Designing a minibinder against FlgN

A tyrosine, offering both an aromatic face and a hydroxyl group, marks the helical site on FlgN protein considered here. Nonpolar side chains surround it, with arginines and glutamates toward the edges. All structures are predicted, and every verdict on binding is computed from them rather than measured.

Target sequence: MMHSIDARVELRRLEEACRQTRHQIGLIERQIIRKMTALVPSLGQRRPGHHRGKRLEPEAFLCRYRSSLAAITAERQPEIDALSSRLARQEAAIASFHARISLMHDCAGAGQGTNDDRDPSRSGGRTVQRDLMH

Starting 65-residue minibinder: MKKSFNEKVLEMFMKAFKKAKEKGSPKGFEEIAEEVMEEYDSFFDDEGGEEIKEMIRKFFKFIFD

Predicted complex (target, then binder):
Amino acid sequence: MMHSIDARVELRRLEEACRQTRHQIGLIERQIIRKMTALVPSLGQRRPGHHRGKRLEPEAFLCRYRSSLAAITAERQPEIDALSSRLARQEAAIASFHARISLMHDCAGAGQGTNDDRDPSRSGGRTVQRDLMH
Amino acid sequence: MKKSFNEKVLEMFMKAFKKAKEKGSPKGFEEIAEEVMEEYDSFFDDEGGEEIKEMIRKFFKFIFD
């Protein structure tokens, strides 16, 4: 059972975990980009003996780039998929908490909320509505 | 529907190629990289955006001199 203060603390913890999950995905994506950046000279290298002094055709570079990107991303795809699934669940939980908090404020607005809430024990006969979510 | 990471990175390269071909000039690679990154500014975090700009610059330096 959560009091409104406990719900806010838990929401903050969910938001922090969500930020960490996003950061972890970003780290993997940046690692992939760094690997691709290091490959650029190799991918742009001309075939020996064919066209010395001429630039590699852009379409040939893109073909090699696309293949390498797919291979390097595939090495990390299970990690990305797992983190993305976790992120989706975290975002859904955060959205659910926001909906509950907003509904509690609407109900409290109709009945007038007090400034500082106390323990779940009654305080002065005011009624705090509890939403049951399941 | 959300584009995959690979699709977005490749799309950025395709746009950089297109801009370079359309200009047909020795315009600086930094300018093209900045123009492309402005279209995708919200897709990557700040660190990711800088790494992609560097990748585009390296590509142009190697391919087009």

The binder initially meets the site mainly through helices 1 and 3. Each design adds mutations to the running best, and mutated positions always belong to the binder.

1. If L10->F/I52->K is introduced, predicted binding stays about the same. In helix 1, F10 extends leucine's contact with target R66 to L62 and Y65, while K52 in helix 3 gives up target I33. The pose shifts, gains and losses may cancel, and the starting design stays.

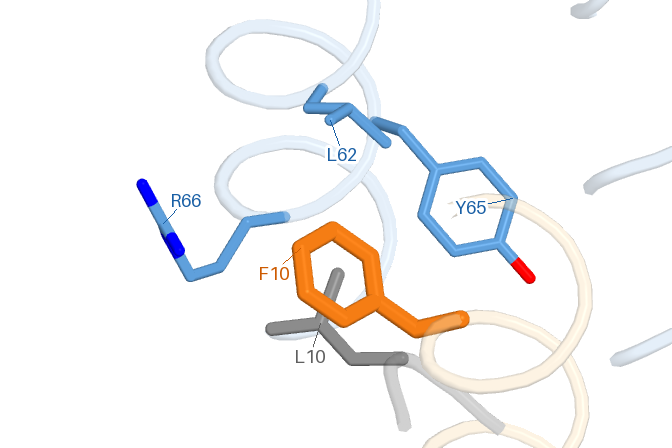
L10->F beside target L62, Y65 and R66, with the old side chain gray, the new one orange and target residues blue. These views use one predicted model apiece and draw its polar contacts as dashes; the text follows the consensus of the predictions, so the two can differ.

2. Carrying F5->L/I63->A, the binder is essentially unchanged in predicted binding. Both side chains shrink: L5 keeps target E29 and I33 but loses I32, and A63 only grazes target L56. The pose moves, and neither mutation is kept.

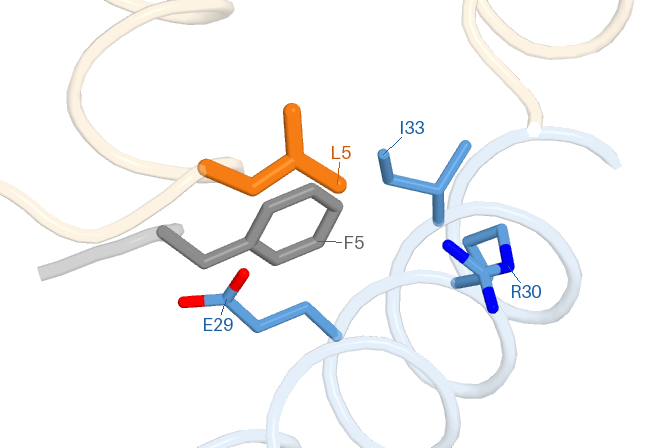
F5->L near target E29, R30 and I33, with the old binder overlaid on the new pose.

3. Against the running best, L10->N/F13->A/I63->A is predicted to bind tighter. N10 merely brushes target R66, A13 keeps target Y65 but releases F61, and A63 moves from target L56 to F61. Binder F59 gains target L62 and Y65, so removing bulk may let helix 3 settle closer. All three mutations are carried forward.

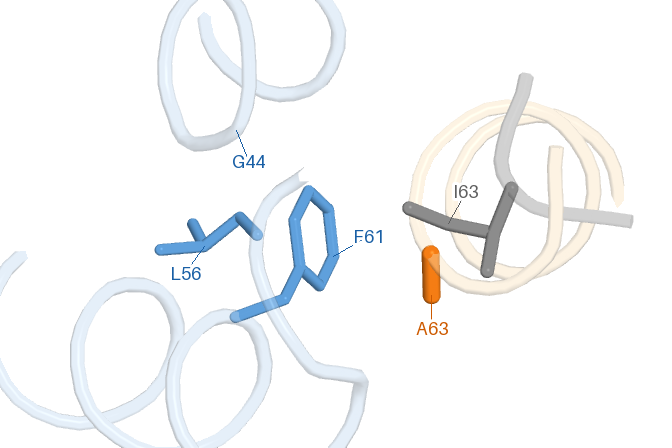
I63->A with target G44, L56 and F61.

4. Modeling suggests that, upon N10->I/E51->W/F62->M, the binder loses much affinity. No reliable pose emerges. The mutations remove E51's salt bridge to target R34 and the ring lying against target V40, P41 and F61; either could matter, as could replacing the lightly engaged N10.

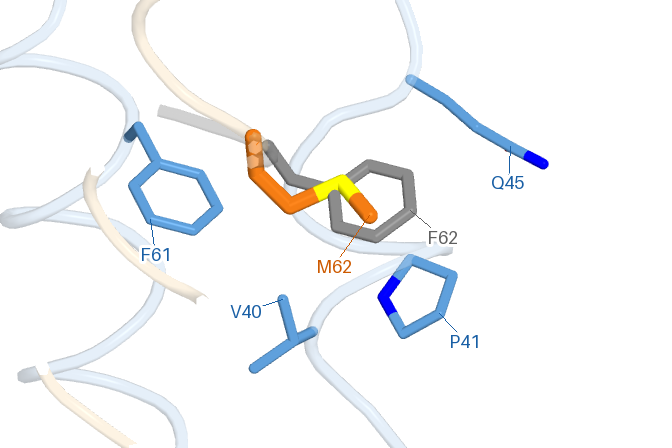
F62->M with target V40, P41, Q45 and F61.

5. If F17->S/D65->E is introduced, binding is expected to weaken, and the binder's placement is uncertain. Serine probably cannot cover target P58, E59 and L62 as F17 does. The terminal D65, previously joined to target R55 by a backbone hydrogen bond, changes too, so the cause is not isolated.

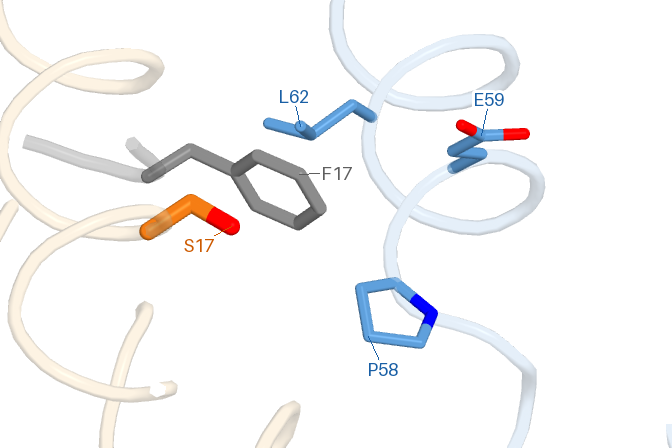
F17->S with target P58, E59 and L62.

6. Carrying F5->M/N10->D/F59->W, the binder is impaired in predicted binding, with no dependable pose. Tryptophan may crowd the space F59 fills against target F61, L62 and Y65. The design also removes the ring beside target I32 and adds a charge near target R66.

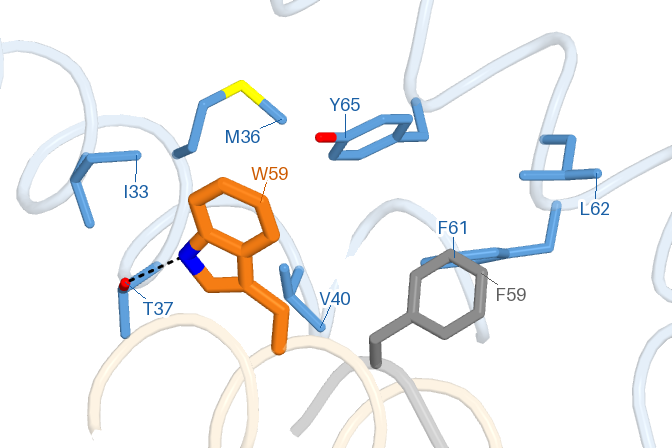
F59->W amid target I33, M36, T37, V40, F61, L62 and Y65.

7. The V9->A/F43->Y/F64->Y variant is predicted to bind more weakly than the running best. V9 rests against target I33 and L69, whereas alanine loses I33 and scarcely reaches L69. Y43 in helix 2 loses a faint contact with target E29, and Y64 leaves target P58. Reduced nonpolar contact plausibly explains the decline.

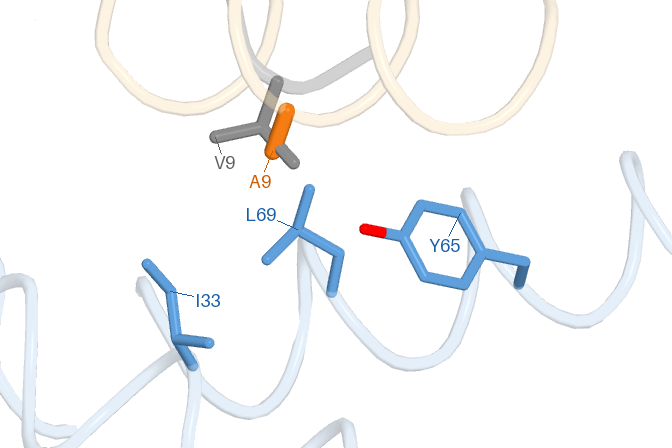
V9->A with target I33, Y65 and L69.

8. Modeling suggests that, upon M55->N/D65->A, the binder gains substantial affinity. M55 simply lies against target I33, T37 and Y65; asparagine forms hydrogen bonds to T37 and Y65, and its amide appears well suited to their hydroxyls. A65 drops the bond to target R55, while binder N10 gains one to target R66. Credit cannot be divided, and the pair enters the running best.

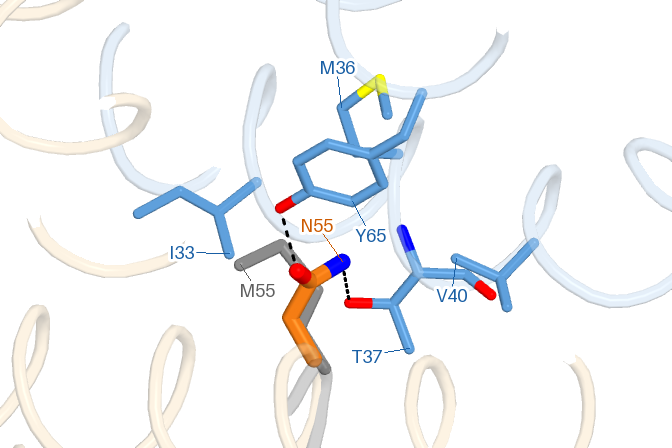
M55->N with target I33, M36, T37, V40 and Y65.

9. If E51->H/F62->I is introduced, predicted binding weakens sharply. H51 still touches target R30, I33 and R34 but loses the salt bridge to R34, suggesting that contact cannot substitute for charge. I62 keeps target P41 and F61 but loses V40, and binder N10's hydrogen bond disappears.

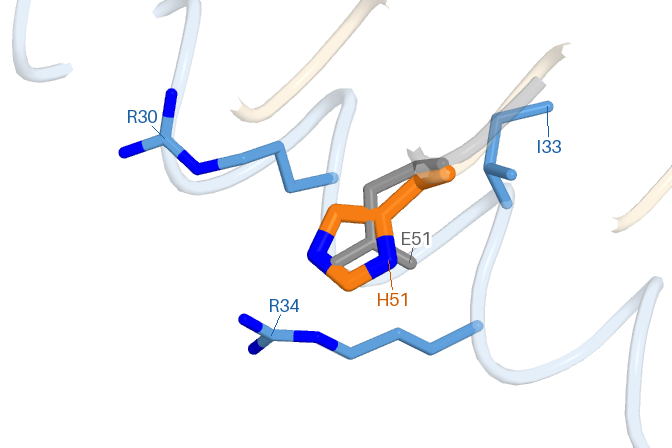
E51->H with target R30, I33 and R34.

10. Carrying K21->L/F59->L, the binder roughly matches the running best in predicted binding. L21 trades a salt bridge to target E59 for contact with target P58. L59 retains target F61 and Y65 and exchanges L62 for V40, so a smaller hydrophobe seems tolerable. Neither is kept.

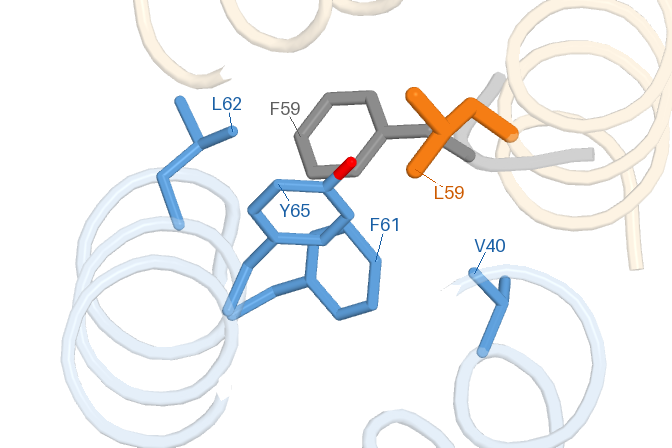
F59->L with target V40, F61, L62 and Y65.

11. Set against the running best, E51->D/K53->L binds tighter in the prediction. The shorter D51 sheds contact with target R30 and I33 but preserves the salt bridge to R34. Position 53 has no lasting target contact before or after, though leucine may stabilize helix 3. The contacts do not readily explain the gain, and both mutations are carried forward.

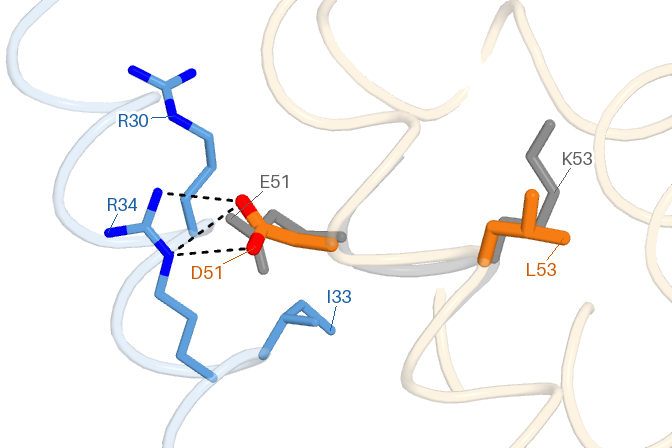
E51->D/K53->L with target R30, I33 and R34.

12. Modeling suggests that, upon F5->L/F62->N, affinity falls steeply, and no trustworthy pose remains. F5 covers target E29, I32 and I33, but leucine was tolerated there in design 2. Suspicion therefore leans toward the polar N62, which replaces a ring against target V40, P41 and F61.

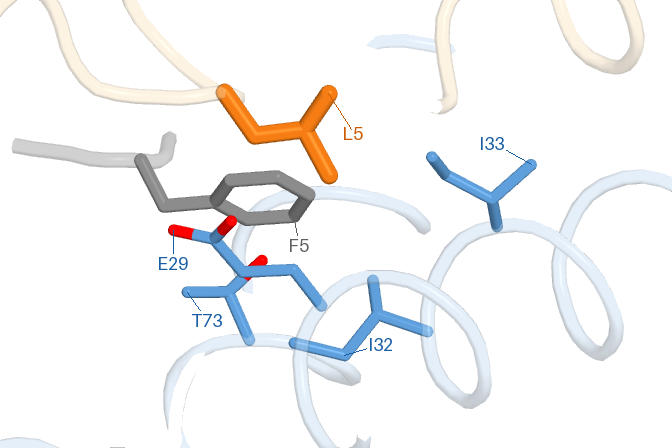
F5->L with target E29, I32, I33 and T73.

13. If G28->S/I56->T is introduced, binding is expected to weaken greatly, and the binder cannot be placed with confidence. Neither G28 in helix 2 nor I56 in helix 3 steadily touches the target, so contacts offer no explanation. The binder's own fold may be disturbed.

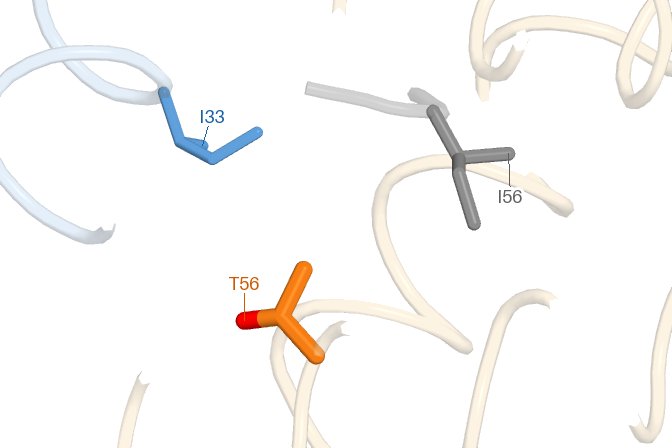
I56->T near target I33, with the variant overlaid on the earlier design's pose.

14. Carrying F5->Y/D46->Q/K58->R, the binder is predicted to bind less well. Y5 hydrogen-bonds to the backbone of target E29 but loses I32 and I33. R58 keeps lysine's contacts with target T37, V40 and P41 and bonds to the T37 backbone, while position 46 remains unengaged. The added bonds apparently fail to repay the lost hydrophobic contact.

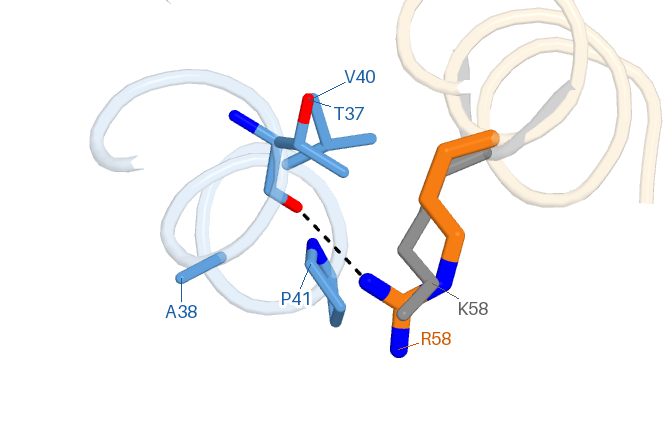
K58->R with target T37, A38, V40 and P41.

15. Compared with the running best, M12->I/F62->N has far weaker predicted binding. Position 12 in helix 1 stays off the interface. N62 still meets target V40, P41 and F61, but an amide probably suits this nonpolar patch poorly. The pose shifts, and binder N10 loses its bond to target R66.

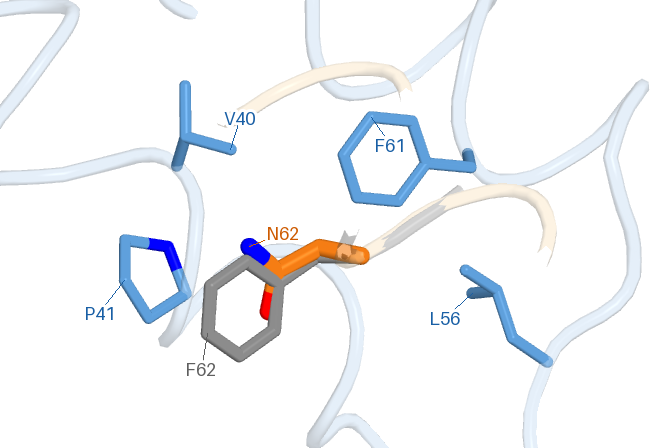
F62->N with target V40, P41, L56 and F61.

16. Modeling suggests that, upon G48->L/F62->N, the binder retains its affinity. G48 in helix 3 only skims target R30, whereas leucine lies against E29, R30 and I33. N62 now just grazes target P41. The new leucine contacts may offset the missing ring, whose loss is evidently not always decisive. The running best stands.

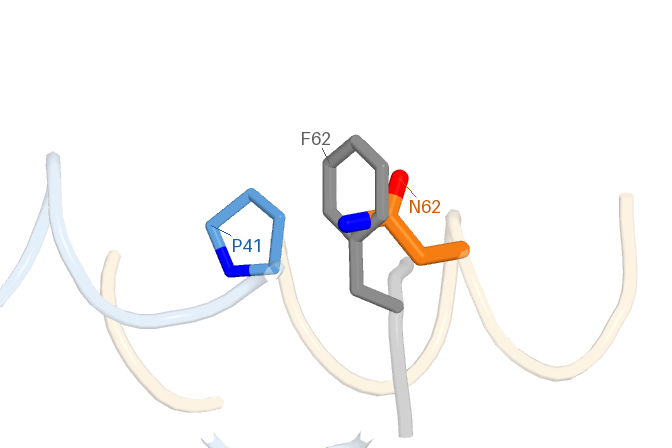
F62->N near target P41, with the old binder overlaid on the new pose.

The best design overall is design 11, which carries L10->N/F13->A/E51->D/K53->L/M55->N/I63->A/D65->A. It has a confidently modeled interface and is predicted to bind far better than the start.

Final sequence: MKKSFNEKVNEMAMKAFKKAKEKGSPKGFEEIAEEVMEEYDSFFDDEGGEDILENIRKFFKFAFA

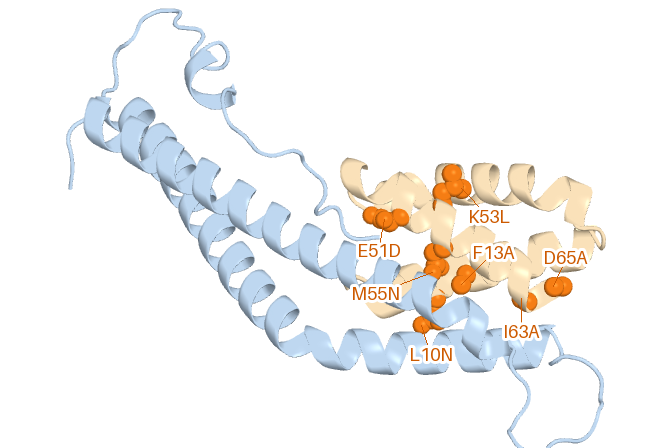
The final complex, with the target pale blue, the binder pale orange and side chains that differ from the start as orange spheres.

The predictions favor a hydrophobic interface with well-placed polar partners. In helix 1, binder F5 and V9 cover the target's I33 region, and F17 covers target P58 and L62. In helix 3, binder F59 and F62 span target V40, P41, F61 and Y65. Leucine appears tolerable at positions 5 and 59, and the best design has alanines at 13 and 63. The favored polar choices are asparagine at binder 55 for target T37 and Y65, asparagine at 10 for target R66, and an acid at 51 for target R34.

Since mutations always came in groups, the cautions are inferences. The predictions disfavor removing the charge at binder 51, shrinking 9 or 17, enlarging 59, replacing F62 without compensating contact, and trading nonpolar coverage for hydrogen bonds at 5. Changes to G28 and I56 also look risky, although neither steadily touches the target.